Designing a minibinder against clostridial HPr

A histidine that relays a phosphoryl group during bacterial sugar uptake marks the binding site on the target, the phosphocarrier protein HPr from Clostridia. Near it lie two arginines, a largely nonpolar helical surface and a glutamate in a loop.

Target sequence: MKSIIYKVTTPNGIHARPASLLVREINKFKCKSVIKKGEKTVNAKEILAIMSLGIKQGDTITITFYGEDEKEASAAVEKFLKNASASDHIN

The binder has 66 residues and three helices, and starts as: SPPPSEYGRRHPEEADRLVRRIRAELEADARQGPGADLVEFLPYYDAMEAILERLVAEARARRGEQ

A model of the two together, with the target as the first chain:
């Protein structure tokens, strides 16, 4: 099991564009993945489930990976989130 | 093609609104320039809209709505 804790710093949160890119990144891997915000946990491979969380600037989310490729998945997604925080290409 | 959404089966009207909003946002980004690389997602959302249209119709029929 591998987990990433991420505080959302982008002004528009995780809206359609970053949500679509995040789901695409997670779906490259075979492991199961969930995203948690507060008490709500959803399937991280379903774009509509992620959008239903309503993730805004300042929210903290936990993304968890379970399976054979969990280390590769967590590393790739952490890199994606770091680039999203430091780059204008998402916003 | 994308698999049927668990969220879409449980909340078909909300899911339909979310997919239409997502598609509109992606199309607007594409028209404004550097969002052109996201155009590849539009067929995915077109497929989702077709599925959700059917699920919404089924949900409304169960409630006696037309």
């Amino acid at each position: 099991m591998k987990s990433i804790i991420y505080k959302v710093t982008t002004p528009n949160g995780i809206h359609a564009r970053p949500a679509s890119l995040l789901v695409r990144e997670i779906n490259k891997f075979k492991c199961k993945s969930v995203i948690k915000k507060g008490e709500k946990t959803v399937n991280a491979k379903e774009i509509l489930a992620i959008m239903s969380l309503g993730i805004k600037q300042g929210d903290t989310i936990t993304i968890t990976f379970y399976g054979e490729d969990e280390k590769e998945a967590s590393a790739a997604v952490e890199k994606f989130l770091k680039n999203a925080s430091a780059s204008d290409h998402i916003n | 093609s994308p698999p049927p959404s668990e969220y879409g089966r449980r909340h078909p009207e909300e899911a339909d609104r979310l997919v239409r909003r997502i598609r509109a946002e992606l199309e607007a980004d594409a028209r404004q320039g550097p969002g052109a690389d996201l155009v590849e997602f539009l067929p995915y959302y077109d497929a989702m809209e077709a599925i959700l249209e059917r699920l919404v119709a089924e949900a409304r029929a169960r409630r006696g709505e037309q």

All structures and binding outcomes here come from computation, and none has been measured. Each trial introduces mutations into the current lead, meaning the best binder so far.

Binder Tyr7, in helix 1, makes a backbone hydrogen bond to target Glu46 and rests on target Leu48 and Ser52. Binder Ile22, in helix 2, lies against target Ala16 and Met51. Can changing tyrosine 7 to serine and isoleucine 22 to leucine be regarded as beneficial? No, it is predicted to be detrimental. The variant cannot be placed reliably on the target, but losing the ring and shifting a side-chain branch may both loosen the fit.

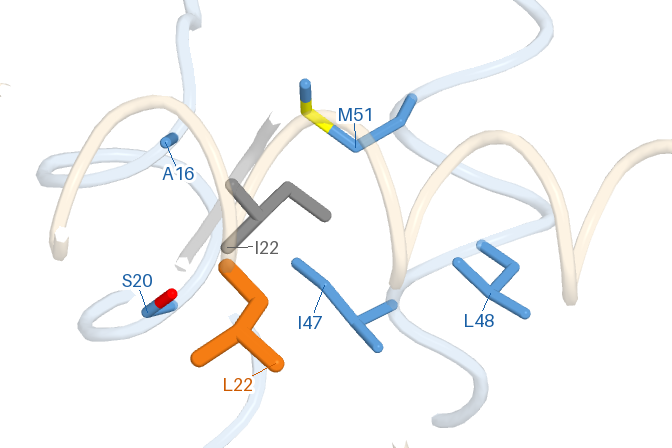
Isoleucine 22 to leucine is overlaid on the earlier pose near target Ala16 and Met51, with the old side chain gray, the new one orange and target residues blue. These views use one predicted model apiece and draw its polar contacts as dashes; only those that persist from model to model count as bonds in the text.

Binder Gly35, in a loop, grazes target Arg17, and binder Tyr44, in helix 3, grazes target Ile47. True or false: glycine 35 to aspartate with tyrosine 44 to glutamate would boost affinity? False; predicted affinity goes down. No dependable model of the complex emerges. A charge beside the nonpolar target Ile47 could be costly, though this trial cannot separate the two mutations.

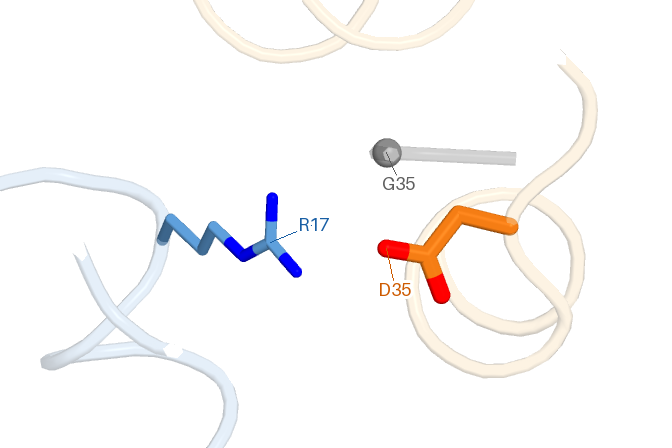
Glycine 35 to aspartate is overlaid on the earlier pose beside target Arg17.

In helix 3, binder Leu38 rests on target Arg17 and Leu21, while binder Tyr45 hydrogen-bonds to target Ser20 and covers target Ile47. Claim: leucine 38 to tyrosine with tyrosine 45 to glutamine makes a better binder. Agree or disagree? Disagree; it is predicted to bind worse. The new contacts are uncertain. Glutamine can still form hydrogen bonds, but probably cannot replace the ring's broad packing surface.

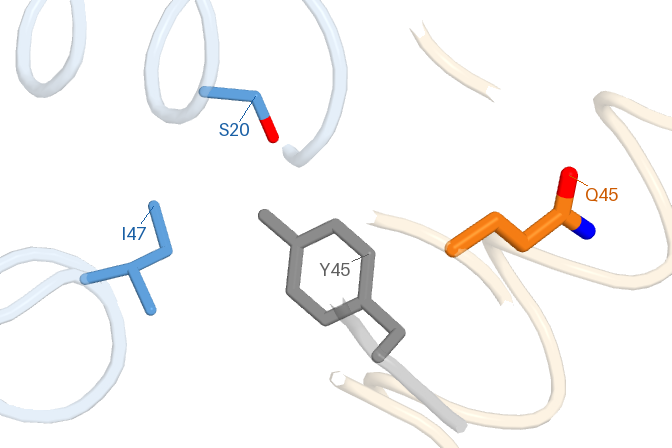
Tyrosine 45 to glutamine is overlaid on the earlier pose near target Ser20 and Ile47.

Binder Ile22 meets target Ala16 and Met51, and binder Glu25, one turn along, touches that alanine and hydrogen-bonds to its backbone. How would isoleucine 22 to glutamine and glutamate 25 to glycine change engagement? They are expected to weaken it. The binding arrangement is unresolved, but glutamine plausibly suits the nonpolar patch poorly, and glycine has no side chain to supply the hydrogen bond.

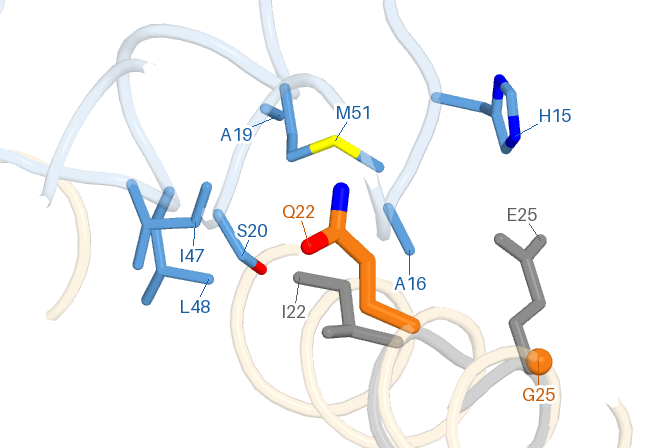
Isoleucine 22 to glutamine and glutamate 25 to glycine are overlaid on the earlier pose near target His15, Ala16 and Met51.

Binder Gly35 skims target Arg17, and binder Phe41, in helix 3, lies across target Ser20 and Arg24. How do glycine 35 to glutamate and phenylalanine 41 to aspartate alter recognition? Predicted recognition worsens, and the starting design remains the current lead. There is no trustworthy structure to inspect, but acids near the arginines may be poor compensation for lost aromatic packing.

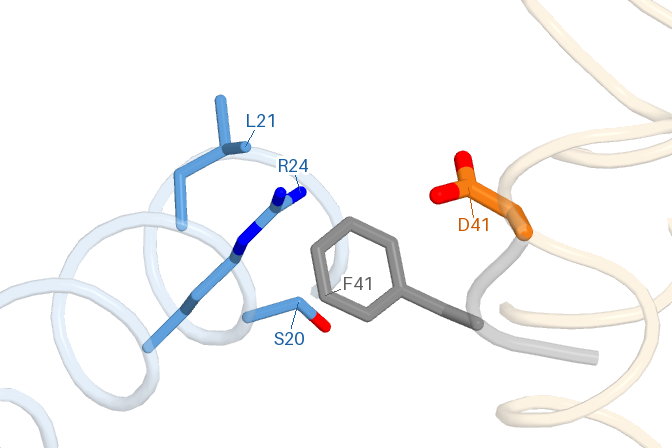
Phenylalanine 41 to aspartate is overlaid on the earlier pose near target Ser20, Leu21 and Arg24.

In helix 2, binder Ala15 just reaches target Leu48, and binder Asp16 has no lasting target contact. Can alanine 15 to glycine with aspartate 16 to leucine be regarded as beneficial? Yes, the predicted benefit is large, and both mutations enter the current lead. Neither position gains a contact. Elsewhere, binder Leu18 gains packing on target Ser52, and binder Leu26 on target Ala16. Binder Val19 eases off target Leu48, and binder Glu6 loses its backbone hydrogen bond to target Glu46, ending up near that like charge. Helix 2 may settle differently, but the contacts do not explain so large a gain.

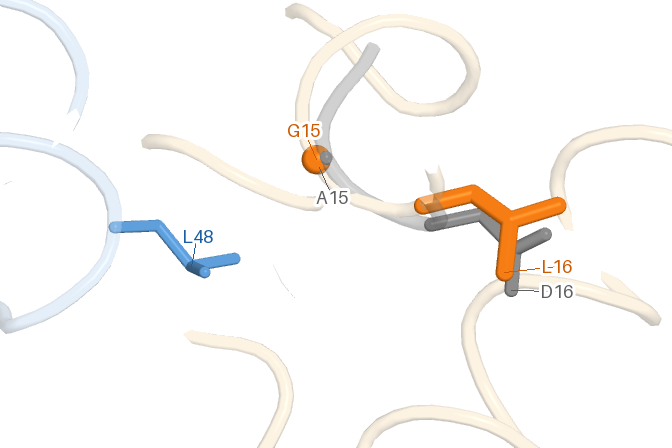
Alanine 15 to glycine and aspartate 16 to leucine are shown with target Leu48.

Binder Glu6 now sits near target Glu46, and binder Leu26, in helix 2, leans on target Ala16 and Arg17. True or false: glutamate 6 to tyrosine with leucine 26 to aspartate would raise affinity? False; computed affinity falls sharply. Binder Tyr6 finds no steady partner, while binder Asp26 forms salt bridges with target Arg17 and Arg24 and a hydrogen bond with target Ser20. The binder shifts, and its Tyr7 loses the backbone bond to target Glu46. The new polar contacts seem to come at the expense of a better overall fit.

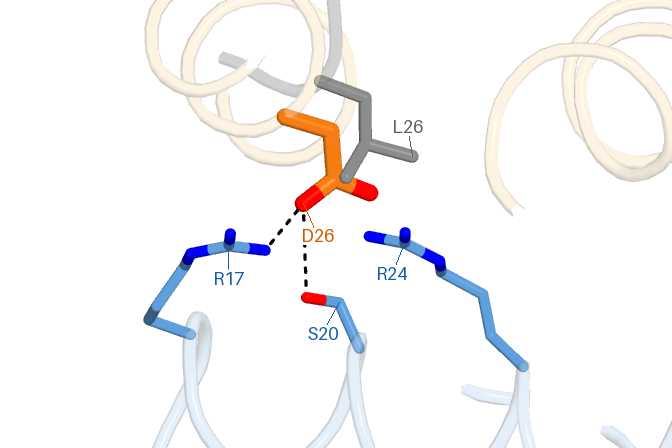
Leucine 26 to aspartate appears with target Arg17, Ser20 and Arg24, the old binder overlaid on the new pose.

In the binder's loops, Ser5 rests against target Glu46, and binder Gly35 now has no consistent contact. Claim: serine 5 to glycine with glycine 35 to aspartate beats the current lead. Agree or disagree? Agree, it is predicted to bind far better, and both mutations are kept. Binder Asp35 forms a salt bridge with target Arg17, and binder Glu6 regains its backbone bond to target Glu46, perhaps helped by glycine's flexibility. Either could contribute. The result also suggests that glutamate 44 was the liability when paired with this aspartate earlier.

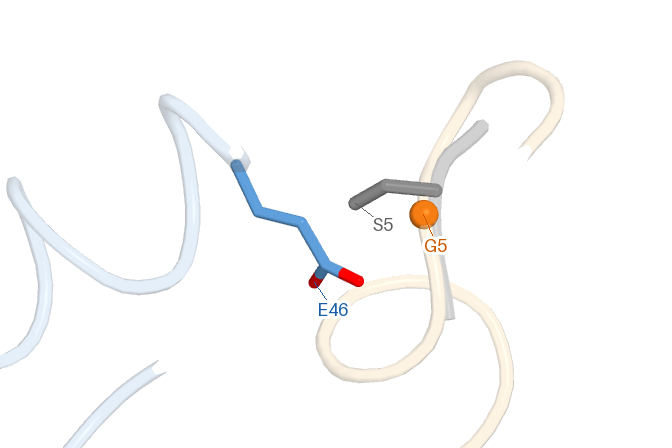
Serine 5 to glycine is shown beside target Glu46.

Binder Ile22 sits on target Ala16 and Met51. Binder Asp37, in helix 3, forms salt bridges with target Arg17 and Arg24 and touches target Leu21. How would isoleucine 22 to lysine and aspartate 37 to proline change engagement? They greatly weaken predicted engagement. No reliable placement is found. Burying lysine's charge in a nonpolar patch is a likely penalty, and proline may also strain the local backbone.

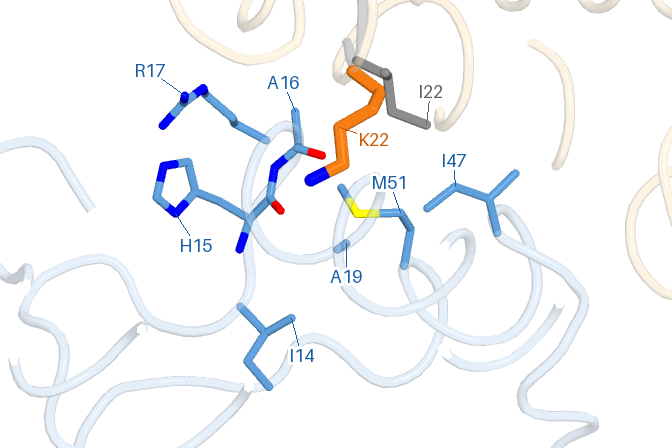
Isoleucine 22 to lysine is overlaid on the earlier pose near target Ala16, Ile47 and Met51.

Along helix 2, binder Ile22 contacts target Ala16 and Met51, and binder Asp29 brushes target Arg17. How do isoleucine 22 to tryptophan and aspartate 29 to glutamate alter recognition? Modelled recognition worsens. The tryptophan keeps both contacts and adds target Ile14, His15, Ala19 and Ile47, while the glutamate lies against target Arg17. However, binder Tyr45 moves from target Ile47 to target Met51, suggesting that the bulky ring displaces a well-seated neighbour.

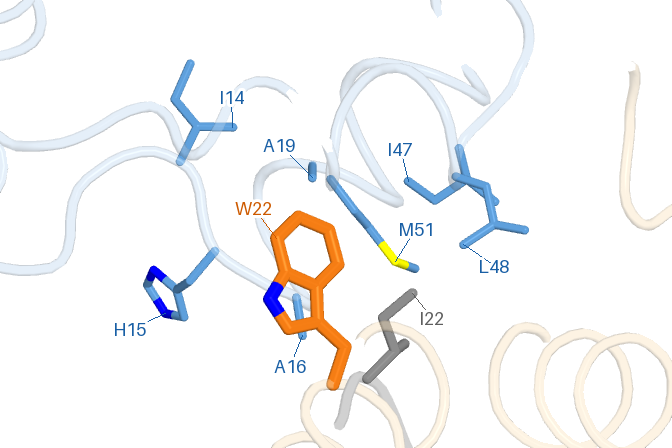
Isoleucine 22 to tryptophan is shown among target His15, Ala16, Ile47 and Met51.

Binder Gly8, in helix 1, lightly touches target Leu48, and binder Leu18, in helix 2, covers target Met51 and Ser52. Can glycine 8 to lysine with leucine 18 to histidine be considered beneficial? No, it is predicted to be highly detrimental. The complex is too uncertain to assign contacts. Polar histidine may match methionine less well than leucine does, and lysine may lack room.

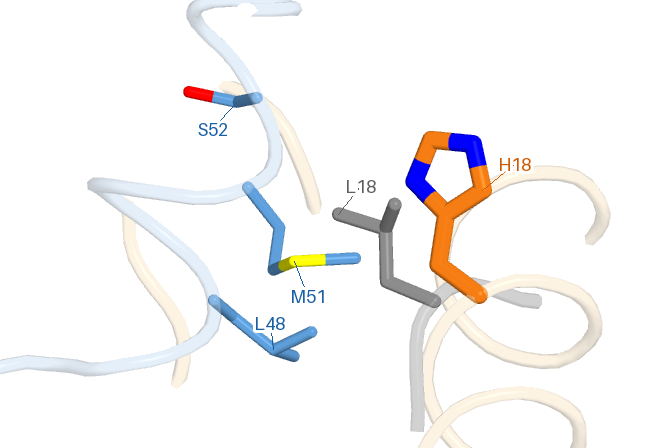
Leucine 18 to histidine is shown near target Leu48, Met51 and Ser52.

Binder Val19, in helix 2, grazes target Leu48, and binder Asp35 pairs with target Arg17. True or false: valine 19 to glutamate with aspartate 35 to glutamate would boost affinity? False; expected affinity drops. Binder Glu19 still only grazes the leucine, while binder Glu35 loses the salt bridge. Side-chain length therefore seems to matter at 35, although a charge near target Leu48 may also hurt.

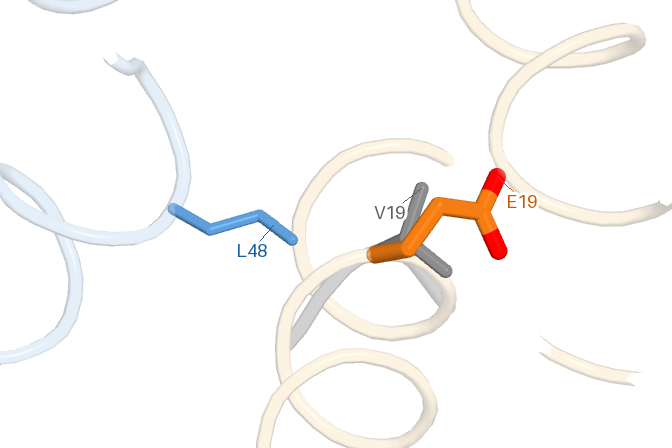
Valine 19 to glutamate is shown beside target Leu48.

Binder Asp37 bridges target Arg17 and Arg24 and touches target Leu21, whereas binder Pro43, also in helix 3, has no regular target contact. Claim: aspartate 37 to alanine with proline 43 to alanine improves on the current lead. Agree or disagree? Agree, it is predicted to bind better, and both mutations are carried forward. Binder Ala37 only skims target Arg24, and binder Ala43 gains no partner, so the contacts do not explain the result. Replacing a proline may steady the helix, and the salt bridges may have been worth little.

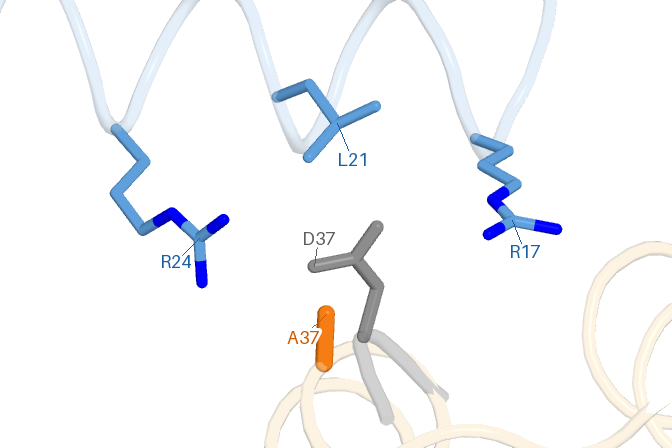
Aspartate 37 to alanine is shown with target Arg17, Leu21 and Arg24.

Binder Pro4, in the opening loop, just reaches target Leu48, and binder Met48, in helix 3, lies across target Ile47 and Leu48. How would proline 4 to phenylalanine and methionine 48 to tyrosine change engagement? They are predicted to weaken it. Binder Phe4 finds no lasting partner, and binder Tyr48 keeps target Leu48 but loses target Ile47. A rigid ring may follow this surface less closely than flexible methionine does.

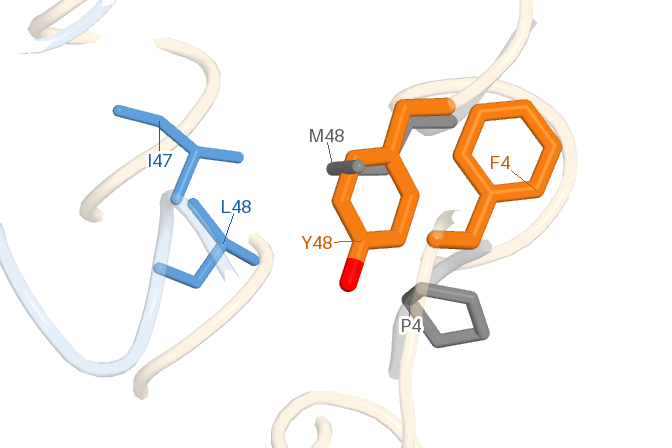
Methionine 48 to tyrosine and proline 4 to phenylalanine are shown with target Ile47 and Leu48.

Binder Asp29 and Ala37 make only glancing contact with target Arg17 and Arg24, respectively. How do aspartate 29 to serine and alanine 37 to glutamate alter recognition? Predicted recognition is about unchanged, and the current lead stays. Binder Ser29 has no steady contact. Binder Glu37 forms salt bridges with both arginines and touches target Leu21, but binder Phe41 loses its packing on target Arg24. Gains and losses may cancel, or bridges from this position may again add little.

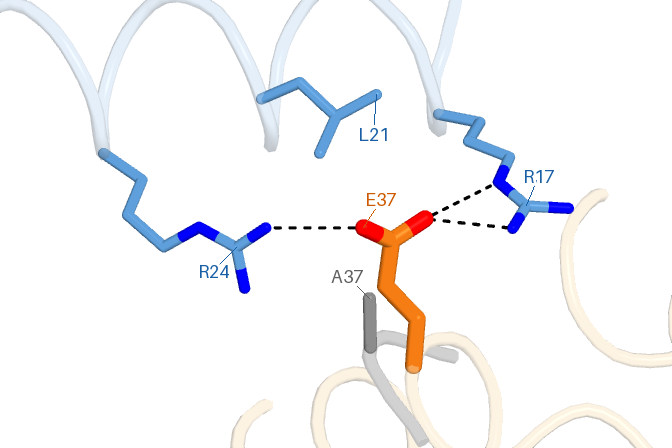
Alanine 37 to glutamate is shown with target Arg17, Leu21 and Arg24.

Binder Gly5 brushes target Glu46, and binder Ala37 skims target Arg24. Can glycine 5 to tyrosine with alanine 37 to tryptophan be regarded as beneficial? No, it is expected to be detrimental. The tyrosine rests on target Glu46 and the tryptophan on target Arg17 and Leu21. Target Arg17 gains a salt bridge with binder Asp29 but loses its bridge to binder Asp35 and its packing with binder Leu38. The tryptophan may be crowding out more useful partners.

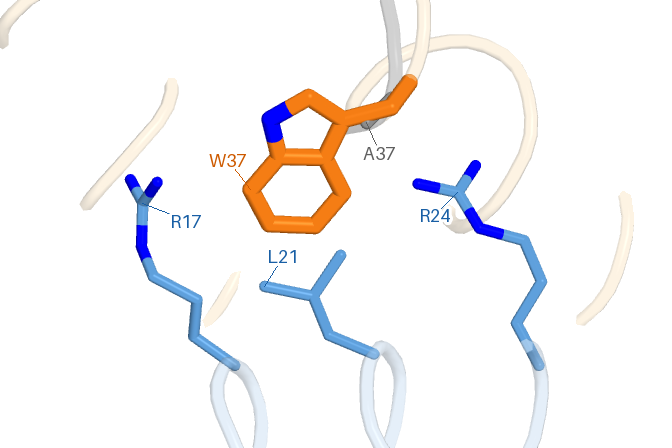
Alanine 37 to tryptophan is shown with target Arg17, Leu21 and Arg24.

Binder Gly15 lightly touches target Leu48, and binder Asp35 holds its salt bridge with target Arg17. True or false: glycine 15 to leucine with aspartate 35 to tryptophan would boost affinity? False; predicted affinity drops steeply. The variant's placement is uncertain, but tryptophan cannot form the salt bridge, and leucine may be too large for the space beside target Leu48.

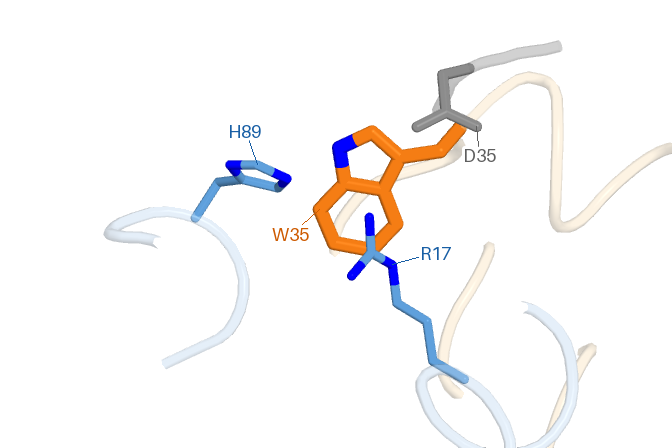
Aspartate 35 to tryptophan is shown with target Arg17 and His89.

Binder Pro4 and Gly5 graze target Leu48 and Glu46, respectively. Claim: proline 4 to tryptophan with glycine 5 to lysine beats the current lead. Agree or disagree? Disagree; it is predicted to bind far worse. Binder Trp4 settles on target Leu48, but binder Lys5 makes no steady contact despite the nearby glutamate. Binder Glu6 loses its backbone bond to target Glu46, and binder Met48 comes off target Ile47, so the added bulk probably disturbs this end of the interface.

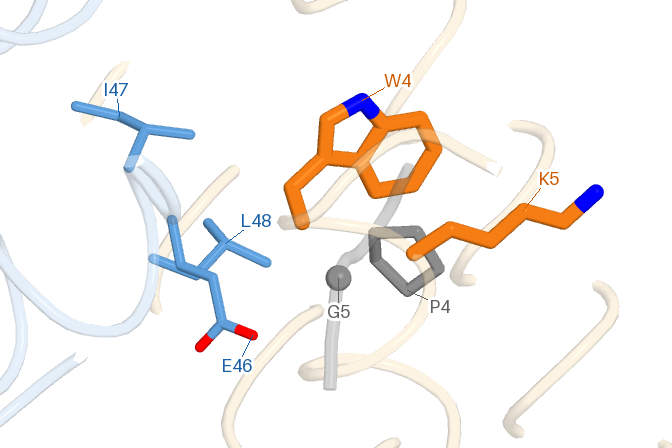
Proline 4 to tryptophan and glycine 5 to lysine are shown with target Glu46, Ile47 and Leu48.

The best design overall carries serine 5 to glycine, alanine 15 to glycine, aspartate 16 to leucine, glycine 35 to aspartate, aspartate 37 to alanine and proline 43 to alanine. It is predicted to bind far better than the start, and its interface is modelled with confidence.

Final sequence: SPPPGEYGRRHPEEGLRLVRRIRAELEADARQGPDAALVEFLAYYDAMEAILERLVAEARARRGEQ

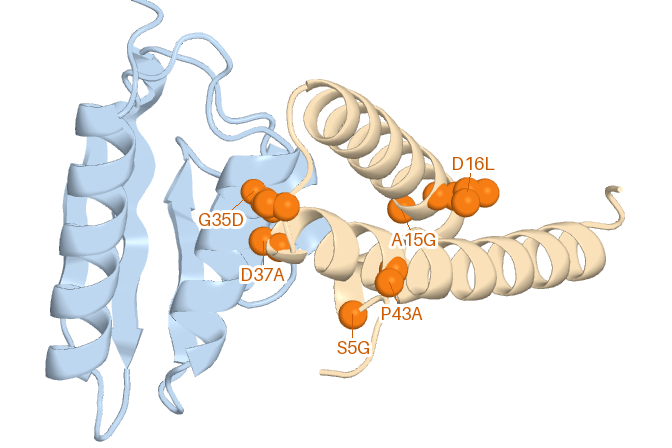
The whole final complex is shown with the target pale blue, the binder pale orange and the side chains that differ from the start as orange spheres.

Against this target, the predictions favor a closely fitted nonpolar centre, though paired mutations make each position's role an inference. Binder Leu18, Ile22 and Leu26 supply medium-sized aliphatic side chains for the surface around target Ala16 and Met51, and flexible binder Met48 spans target Ile47 and Leu48. Aromatic rings suit binder position 7 over target Leu48, Ala49 and Ser52, position 41 over target Ser20, Leu21 and Arg24, and position 45 over target Ile47.

Around that centre, the favored design makes a few well-placed polar contacts. Binder Glu6 and Tyr7 form backbone hydrogen bonds to target Glu46, binder Glu25 bonds to the backbone of target Ala16, and binder Tyr45 bonds to target Ser20. The short acid of binder Asp35 pairs with target Arg17, against which binder Leu38 also rests.

The predictions also favor small residues at binder positions 5, 8 and 15, and alanine is enough at 37. They argue against charged or polar replacements in the nonpolar centre, bulky rings at binder positions 4, 5, 22, 35, 37 and 48, and extra salt bridges that cost the binder its central packing.